Client: The residue that stands out on this patch of the target is a glutamate, an acid on a helix with mostly greasy or small neighbours. The target is the divalent-cation tolerance protein CutA from Tsuneonella, possibly one domain of it, and the binder is a nanobody.
Target sequence: MSLGAPALIWTPVDTAENARNLAISIVGSGLAACANVIGPIESHFVWKGAMQRSEEYGVLIKLDARTLDAAVAMVEELHVYDVPVVIGWRADSAPPATLAFLAYGLD
Starting binder sequence: EVQLVESGGGLVQAGGSLRLFCAASGFTLEPRLTAWLRQAPGKRREWVALITKDGRTYYADSVKDRFTISRDNAKNTVSLQMNSLKPEDTAIYFCARLGDLGTLLWGQGTQVTVSS

Predicted structure:
Amino acid sequence: MSLGAPALIWTPVDTAENARNLAISIVGSGLAACANVIGPIESHFVWKGAMQRSEEYGVLIKLDARTLDAAVAMVEELHVYDVPVVIGWRADSAPPATLAFLAYGLD
Amino acid sequence: EVQLVESGGGLVQAGGSLRLFCAASGFTLEPRLTAWLRQAPGKRREWVALITKDGRTYYADSVKDRFTISRDNAKNTVSLQMNSLKPEDTAIYFCARLGDLGTLLWGQGTQVTVSS
Repeated sequence: MSLGAPALIWTPVDTAENARNLAISIVGSGLAACANVIGPIESHFVWKGAMQRSEEYGVLIKLDARTLDAAVAMVEELHVYDVPVVIGWRADSAPPATLAFLAYGLD
Repeated sequence: EVQLVESGGGLVQAGGSLRLFCAASGFTLEPRLTAWLRQAPGKRREWVALITKDGRTYYADSVKDRFTISRDNAKNTVSLQMNSLKPEDTAIYFCARLGDLGTLLWGQGTQVTVSS
């Protein structure tokens, strides 16, 4: 059996409920092993030339890198925003038990 | 209330082809992300292919270049063309479609059996 590299996806969303629903759906899809809902978070960004500040909830998704691009595409479409920020990346290191979990989930 | 029905499963010889269909019952539906997953006996359900609402496609490494996911907007169906089938492709195949409220809707599955 081959194991992939560890990977992560970060995406903020407007409410805890929407974050929870996104987390449930991406894990239920089989594209990600688990997801954490983090928040409230304080977001700062420029929108139409003006500094904005808002309260959001982050979703941190942990997965096997072999499904990363597909998972990013699914997170984008699950998202309630028209133009969400969805960032995925490969991580450099995880212990063997974590790699097995990311690839095959918990039994 | 939308329901998904998979069809097109069956018995096929190794090297052969099958085409699966995922149809939504009810009204004509706008394009939504749709995925195929499969579950082989004694194994966990695994993702196979995905098509986004804007038509981008993604495939698991094990099926890349052999399987093709496509959408027919006129029929409100998503299909999975499976070529060069191998015994390890034997599984129940499920479609899942993004519903309202950010949840996935699942079909009941269709059996694909590939004999050597």
That glutamate is the target's Glu77. What faces it, and what surrounds it?

Consultant: Three binder residues pack against Glu77 in the starting model: Leu33 in CDR1, Lys53 in CDR2 and Leu98 in CDR3. Lys53 also hydrogen-bonds to it through its backbone. Along the same helix, the target's Asp69, Ala70 and Ala73 meet the binder's Tyr58. A second helix offers Ser25 and Ser29 to the tip of CDR3, and framework residues Arg44 and Trp47 cover nearby loops. Numbers simply count along each chain, so they are not a standard antibody scheme. Every structure and every effect discussed here is computed, by a structure prediction model that rates the interface, and no experiment backs any of it.

Client: The first trial pairs two mutations: aspartate in place of Thr52 in CDR2, and serine in place of Thr103 in CDR3. Thr52 only grazes the target's Ala73 and Glu77, and Thr103 only grazes its Ser25. Suppose both were introduced into the binder. What would happen to its binding?

Consultant: It would probably weaken, and by a large margin; the parent stays as it is. The model no longer settles on a docked arrangement, so there are no new contacts to read. One plausible reason is that Asp52 brings a negative charge towards Glu77, which is also negative. The serine is a milder change, but the two arrive together and the trial cannot separate them.

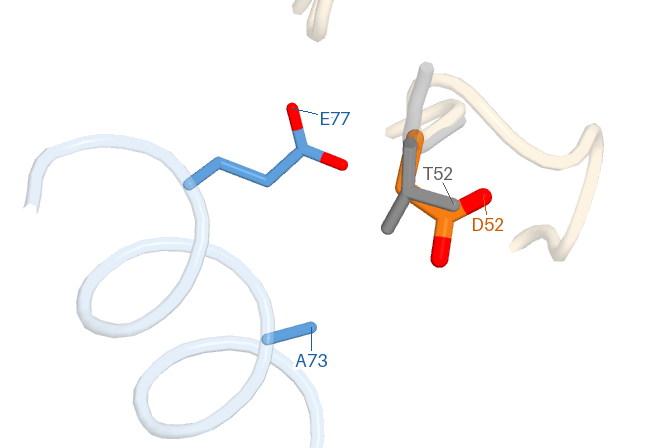
Aspartate in place of the binder's Thr52, with the target's Ala73 and Glu77; the old side chain is gray, the new one orange and the target's residues blue. Only one of the repeated predictions is pictured each time, with dashes for its possible hydrogen bonds; a bond that most other predictions lack is treated as absent in the text.

Client: Next is histidine in place of Leu33, in CDR1. The leucine packs against the target's Met74 and Glu77. Does this mutation reduce binding to the target?

Consultant: Yes, the prediction is that it reduces it severely, so the parent keeps its leucine. Again no reliable docked arrangement emerges. Histidine is more polar than leucine, so it is probably a poorer partner for the greasy side chain of Met74.

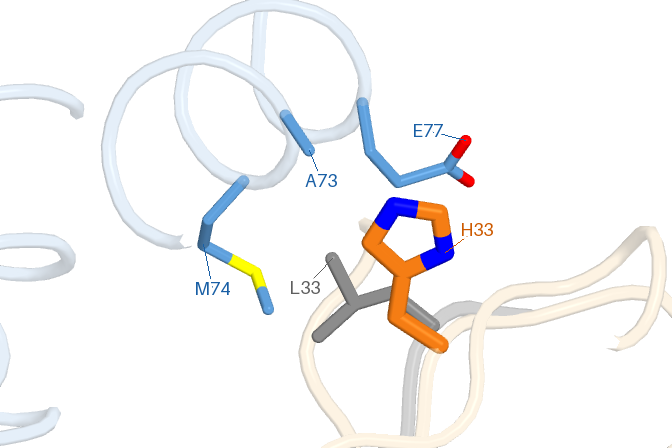
Histidine in place of the binder's Leu33, with the target's Ala73, Met74 and Glu77.

Client: Beside it in CDR1 is Arg32, which has no lasting contact with the target. The mutation is proline in place of Arg32. Does it make the binder–target association less stable?

Consultant: Yes, the association is predicted to become less stable, a plain loss though not a collapse. The parent is unchanged. Pro32 touches nothing either, but two contacts elsewhere disappear: Arg44 leaves the target's Gly105, and Lys53 no longer packs on Glu77. Proline restricts the backbone, so it may disturb the loop, although the contacts alone don't prove that.

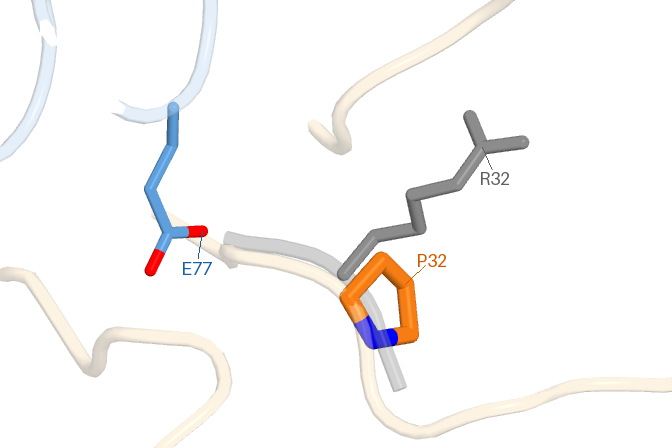
Proline in place of the binder's Arg32, with the target's Glu77.

Client: Turning to CDR3, Leu98 packs on the target's Glu77 and Leu78. The mutation is phenylalanine in place of Leu98. Should this variant be considered a downgrade from the parent?

Consultant: Yes, a downgrade by prediction, and a plain one, so Leu98 stays. Phe98 still packs on Leu78 but exchanges Glu77 for Met74, and Arg44 again loses Gly105. The new side chain is greasy too, so its larger size is the likelier problem.

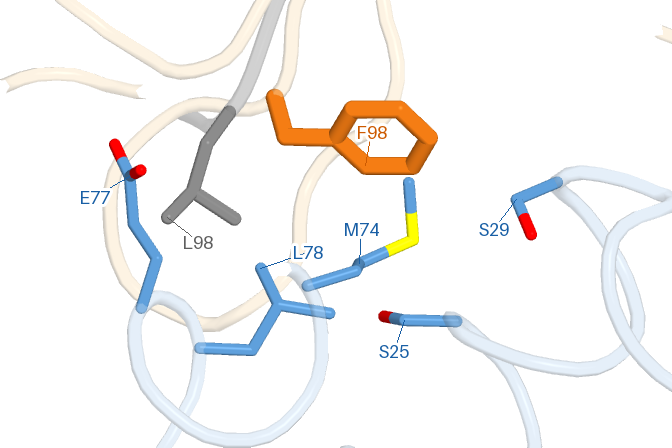
Phenylalanine in place of the binder's Leu98, with the target's Ser25, Ser29, Met74, Glu77 and Leu78.

Client: Further along CDR3, Leu104 packs on the target's Ser29. With arginine in place of Leu104, is binding to the target worse or better?

Consultant: Much worse, according to the prediction, and the parent is kept. Arg104 finds no lasting contact. The neighbouring Gly102 loses its backbone hydrogen bond to the target's Ser25, and Arg44 loses Gly105; Leu101 does pick up packing on Met74. A long, charged side chain probably cannot take over the spot that a compact, greasy leucine fills.

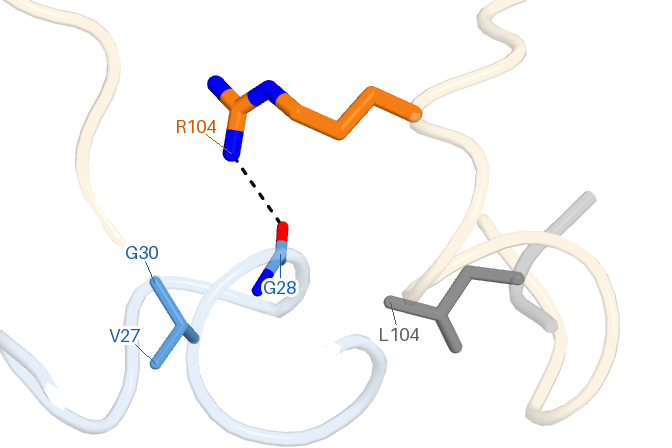
Arginine in place of the binder's Leu104, with the old binder laid onto the new pose and the target's Val27, Gly28 and Gly30.

Client: The next trial changes two loops at once: aspartate in place of Tyr58 in CDR2, and tyrosine in place of Leu98 in CDR3. Tyr58 packs on the target's Asp69, Ala70 and Ala73, while Leu98 packs on Glu77 and Leu78. Do these mutations undermine what the parent already does well against the target?

Consultant: Yes, they are predicted to undermine it badly, and neither is kept. The model gives no trustworthy docked arrangement. Asp58 would give up an aromatic ring and set a negative charge near the target's Asp69, which probably hurts. Tyr98 is another bulky ring at the position where phenylalanine already does worse. Both could contribute, and the trial does not say how much each costs.

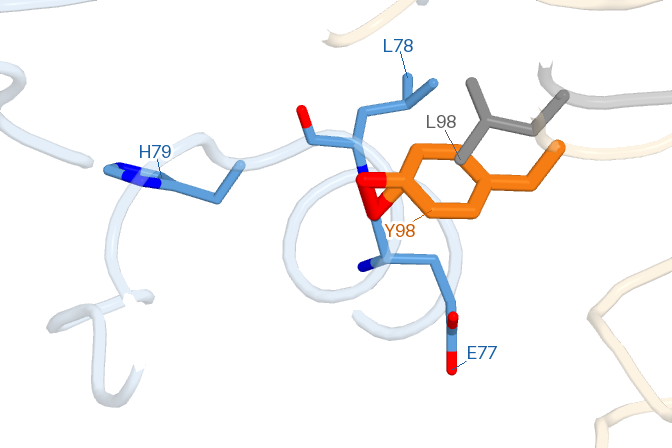
Tyrosine in place of the binder's Leu98, with the target's Glu77, Leu78 and His79.

Client: Now a small change at the tip of CDR3: alanine in place of Gly102. The glycine's one contact is a backbone hydrogen bond to the target's Ser25. Suppose the mutation were introduced into the binder. What would happen to its binding?

Consultant: It would likely improve, by a plain step, and the variant with Ala102 becomes the parent. The hydrogen bond to Ser25 remains, and Ala102 now also packs on the target's Asn21 and Leu22. Around it, Leu101 gains a backbone hydrogen bond to Asn21, Thr103 packs on Asn21, and Trp47 reaches Gly30. Arg44 loses Gly105 and Lys53 loses its packing on Glu77, so the change is not all gain. The likely benefit is a little extra greasy surface, small enough to fit.

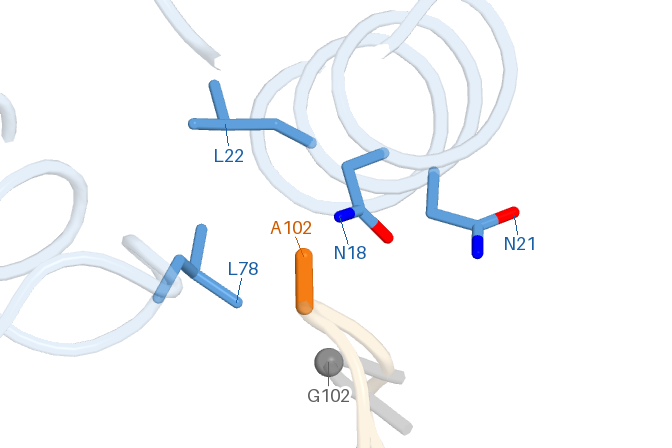
Alanine in place of the binder's Gly102, with the target's Asn18, Asn21, Leu22 and Leu78.

Client: On this new parent, the mutation is tyrosine in place of Thr52. The threonine, in CDR2, still makes only slight contact with the target's Ala73 and Glu77. Does the larger side chain reduce binding to the target?

Consultant: Yes, the predicted reduction is large, so Thr52 stays. Yet Tyr52 makes more contacts of its own: its side chain hydrogen-bonds to the backbone of Ala70 and packs on Ala73 and Glu77. The losses fall on its neighbours. Leu50 leaves Ala70, Arg56 loses its salt bridge with the target's Glu76, and Leu98 leaves Glu77. The bulky ring may be crowding them.

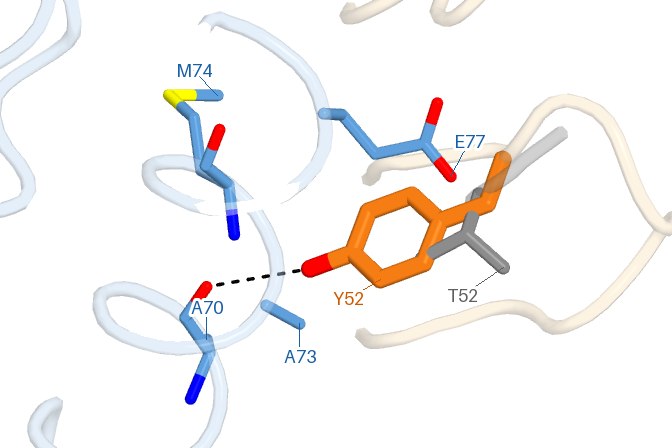
Tyrosine in place of the binder's Thr52, with the target's Ala70, Ala73, Met74 and Glu77.

Client: The next trial pairs glycine in place of Leu98 with glutamate in place of Asp100, both in CDR3. Leu98 packs on the target's Glu77 and Leu78; Asp100 has no lasting contact. Do these mutations make the binder–target association less stable?

Consultant: No, the association is predicted to become more stable, by a plain step. Both mutations are carried forward, so the parent now has Gly98, Glu100 and Ala102. Gly98 merely grazes Leu78, and Glu100 still touches nothing. Meanwhile Thr52 now packs on Glu77, and Leu104 exchanges its packing on Ser29 for a backbone hydrogen bond to Ser25. Less bulk at position 98 may let the neighbours settle, but the credit belongs to the pair.

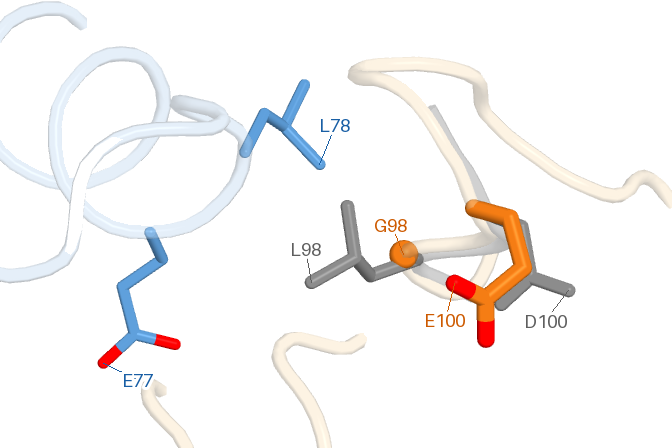
Glycine in place of the binder's Leu98 and glutamate in place of Asp100, with the target's Glu77 and Leu78.

Client: Leu101 in CDR3 hydrogen-bonds to the target's Asn21 through its backbone. The mutation is glycine in place of Leu101. Should the variant be considered a downgrade from the parent?

Consultant: No, it is predicted to be essentially a lateral move, and the parent keeps its leucine. Gly101 makes the same backbone hydrogen bond to Asn21. That contact doesn't depend on the side chain, which probably explains why removing it costs so little.

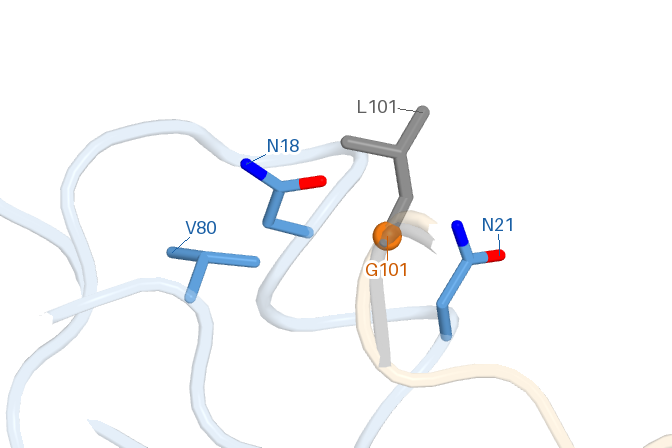
Glycine in place of the binder's Leu101, with the target's Asn18, Asn21 and Val80.

Client: In CDR2, the binder's Asp54 sits close to the target's Glu77, two negative charges near each other. With phenylalanine in place of Asp54, is binding worse or better?

Consultant: Neither; it is predicted to be about unchanged, and the parent stands. Phe54 makes no lasting contact. Leu33 gains a backbone hydrogen bond to Glu77, while Thr52 stops packing there. Relief from the like charges may be offset by that lost packing.

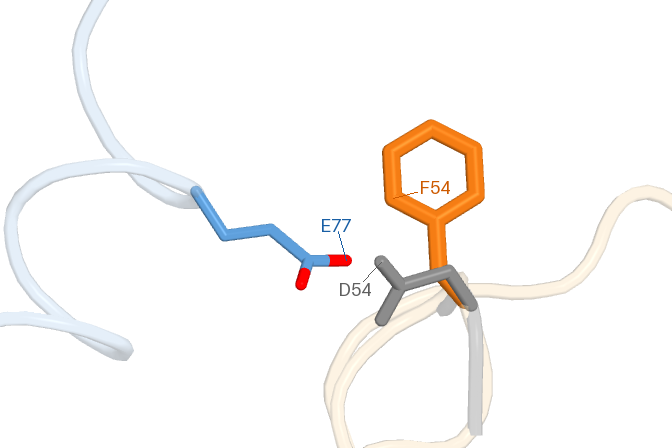
Phenylalanine in place of the binder's Asp54, with the target's Glu77.

Client: Tyrosine in place of Thr52 returns, this time on the parent with Gly98 and Glu100. Here the threonine packs on the target's Glu77. Does the mutation undermine what the parent already does well?

Consultant: No, the variant is predicted to keep pace, though it does not replace the parent. Tyr52 packs on the target's Ala73 and Glu76 and hydrogen-bonds to Glu76. Arg32 forms a salt bridge with Glu77, Leu33 packs on Ala73, and the side chain of Arg45 hydrogen-bonds to the backbone of Gly28. In exchange, Lys53 loses its backbone hydrogen bond to Glu77, Trp47 leaves Gly30, and Asp54 is no longer near Glu77. The same mutation is very costly on the earlier parent, so its effect depends on the surroundings. Glycine at 98 may leave more room for the ring, although residue 100 differs as well.

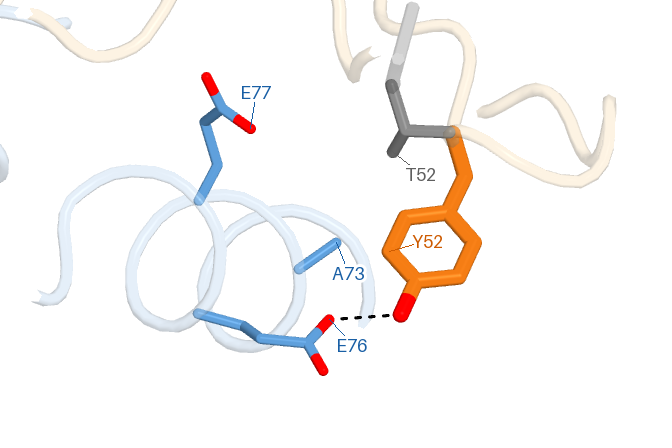
Tyrosine in place of the binder's Thr52 on the later parent, with the target's Ala73, Glu76 and Glu77.

Client: The next pair is arginine in place of Lys53 in CDR2 and aspartate in place of Leu101 in CDR3. Lys53 packs on the target's Glu77 and hydrogen-bonds to it through its backbone; Leu101 has its backbone hydrogen bond to Asn21. Suppose both were introduced. What would happen to binding?

Consultant: Probably little change at all, so the parent is kept. Both backbone hydrogen bonds survive, though Arg53 no longer packs on Glu77. Arginine keeps the positive charge near that acid, which may be why the exchange is tolerated.

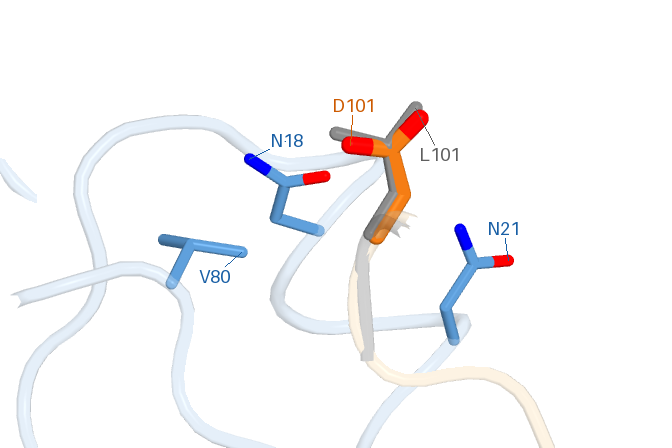
Aspartate in place of the binder's Leu101, with the target's Asn18, Asn21 and Val80.

Client: Position 101 again, with an aromatic ring: phenylalanine in place of Leu101, whose contact is still the backbone hydrogen bond to the target's Asn21. Does this mutation reduce binding to the target?

Consultant: No, binding is predicted to hold, without a gain that would displace the parent. Phe101 keeps the hydrogen bond to Asn21 and adds no lasting contact. The side chain here seems to matter little, whether absent, charged or aromatic.

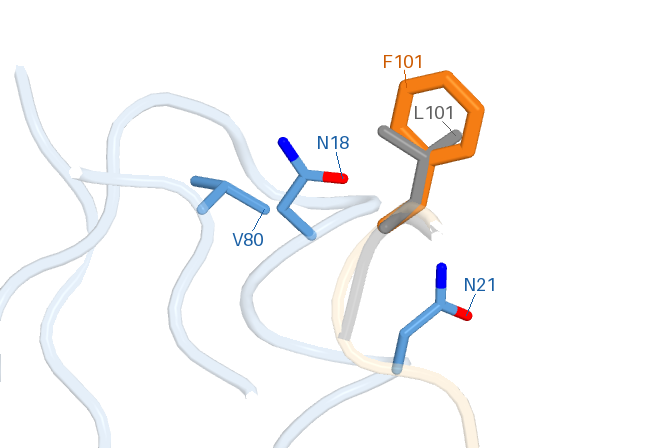
Phenylalanine in place of the binder's Leu101, with the target's Asn18, Asn21 and Val80.

Client: Now methionine in place of Leu50 in CDR2, together with isoleucine in place of Leu101. Leu50 packs on the target's Ala70, and Leu101 hydrogen-bonds to Asn21 as before. Do these mutations make the association less stable?

Consultant: No, predicted stability is about the same, and the parent stays. Met50 packs on Ala70 and also on Met74, while Ile101 keeps the backbone hydrogen bond. Leu33 gains a backbone hydrogen bond to Glu77 and Leu104 packs on Ser29, but Thr52 loses its packing on Glu77. Methionine is greasy like leucine, so it probably suits the same surface.

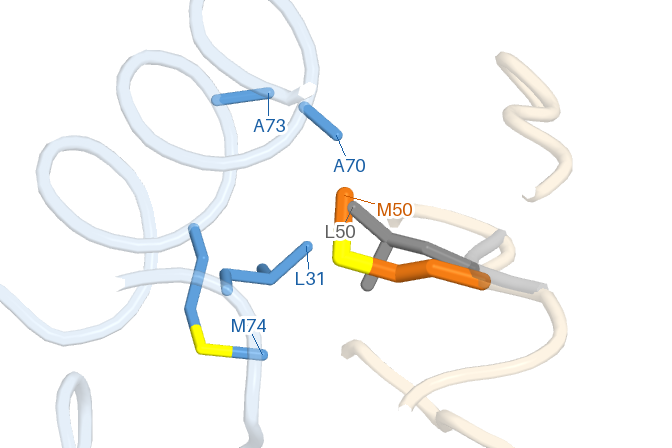
Methionine in place of the binder's Leu50, with the target's Leu31, Ala70, Ala73 and Met74.

Client: At the same CDR2 position, the mutation is tryptophan in place of Leu50, which packs on the target's Ala70. Should this variant be considered a downgrade from the parent?

Consultant: No, it is predicted to be a sideways step, and the parent is retained. Trp50 packs on Ala73, Met74 and Glu77, and its side chain hydrogen-bonds to the backbone of Ala70. Leu33 reaches Leu78 and Leu104 packs on Ser29, whereas Tyr58 leaves Asp69. The longer contact list brings no predicted gain, and the contacts don't fully explain why.

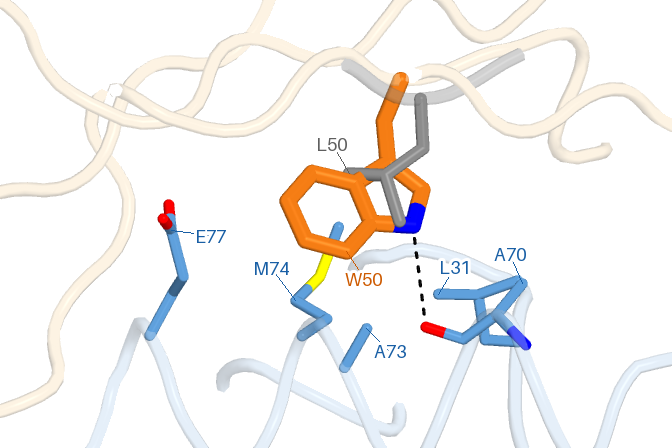
Tryptophan in place of the binder's Leu50, with the target's Leu31, Ala70, Ala73, Met74 and Glu77.

Client: Two CDR3 leucines change next: isoleucine in place of Leu101 and alanine in place of Leu104. Leu101 has the backbone hydrogen bond to the target's Asn21. Leu104 has one to Ser25 and packs on Ser25 and Leu78. Is binding worse or better?

Consultant: Worse, by a plain predicted margin, so both leucines stay. The whole pose shifts. Ile101 gives up Asn21 to pack on Ser29 and Met74, and Ala104 has no lasting contact. Arg32 gains a salt bridge with Glu77 and Ala102 packs on Ser25 and Gly28, but Leu37, Trp47 and Thr52 each lose a contact. Ile101 is tolerated alongside Met50, so suspicion falls on the smaller, less greasy Ala104, though no trial tests it alone.

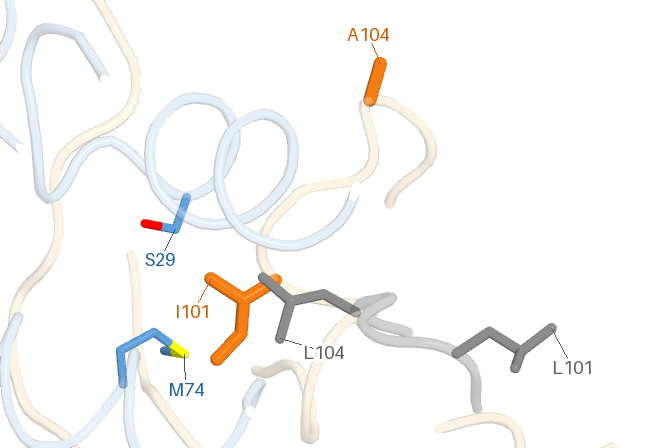
Isoleucine in place of the binder's Leu101 and alanine in place of Leu104, with the old binder laid onto the new pose and the target's Ser29 and Met74.

Client: Another CDR3 pair: isoleucine in place of Gly98 and arginine in place of Ala102. Gly98 grazes the target's Leu78. Ala102 packs on Asn21 and Leu22 and has its backbone hydrogen bond to Ser25. Do these mutations undermine what the parent does well?

Consultant: No, the variant is predicted to keep pace, but not to overtake the parent. Ile98 packs on Glu77 and Leu78. Arg102 drops all of the alanine's contacts; its side chain instead hydrogen-bonds to the backbone of Glu77 and His79 and packs on Leu78. New contacts probably compensate for the old ones, and the pair cannot show how each mutation fares alone.

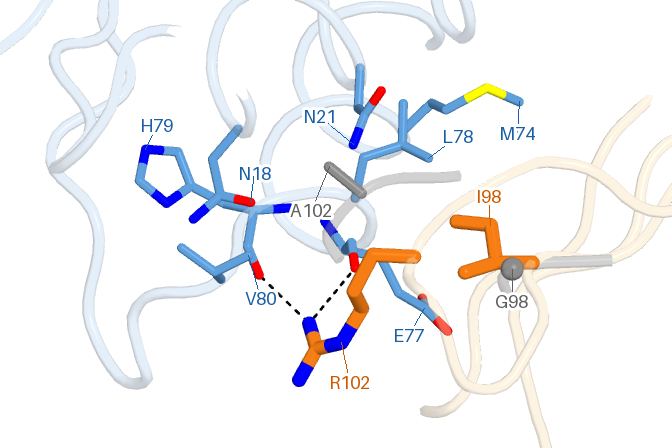
Arginine in place of the binder's Ala102 and isoleucine in place of Gly98, with the target's Asn18, Asn21, Met74, Glu77, Leu78, His79 and Val80.

Client: Which design is the overall best?

Consultant: The parent with Gly98, Glu100 and Ala102, predicted to be far better than the starting binder.
Best design sequence: EVQLVESGGGLVQAGGSLRLFCAASGFTLEPRLTAWLRQAPGKRREWVALITKDGRTYYADSVKDRFTISRDNAKNTVSLQMNSLKPEDTAIYFCARGGELATLLWGQGTQVTVSS

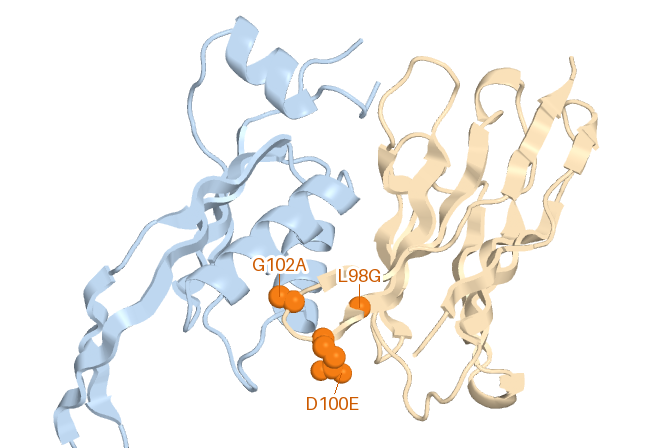
The whole final complex, target pale blue and binder pale orange, with the side chains that differ from the start as orange spheres.

Client: What, then, does this target want from a binder?

Consultant: The predictions favor a greasy side chain at position 33 against Met74 and Glu77, since histidine there is very costly. They also favor leucine at 104, beside Ser25 and Leu78: arginine fails badly, and alanine does worse in a paired trial. Position 102 suits a small residue, with alanine better than glycine; arginine holds only alongside Ile98.

At 98, avoid a large aromatic ring. Glycine improves matters together with Glu100, and isoleucine is tolerated together with Arg102. Position 101 mainly needs its backbone on Asn21, so its side chain is fairly free. Position 50 accepts leucine, tryptophan and, in a paired trial, methionine.

Around Glu77, a positive residue at 53 is a sensible choice. An added acid at 52 is a risk, though it is tested only in a pair, and tyrosine at 52 depends on its surroundings. Proline at 32 is best avoided. Tyr58 covers Asp69, Ala70 and Ala73, and Trp47 covers Gly30, Leu31, Thr67 and Ala70. Both look worth keeping, but Tyr58 is changed only in a pair and Trp47 never, so that advice rests mostly on their contacts.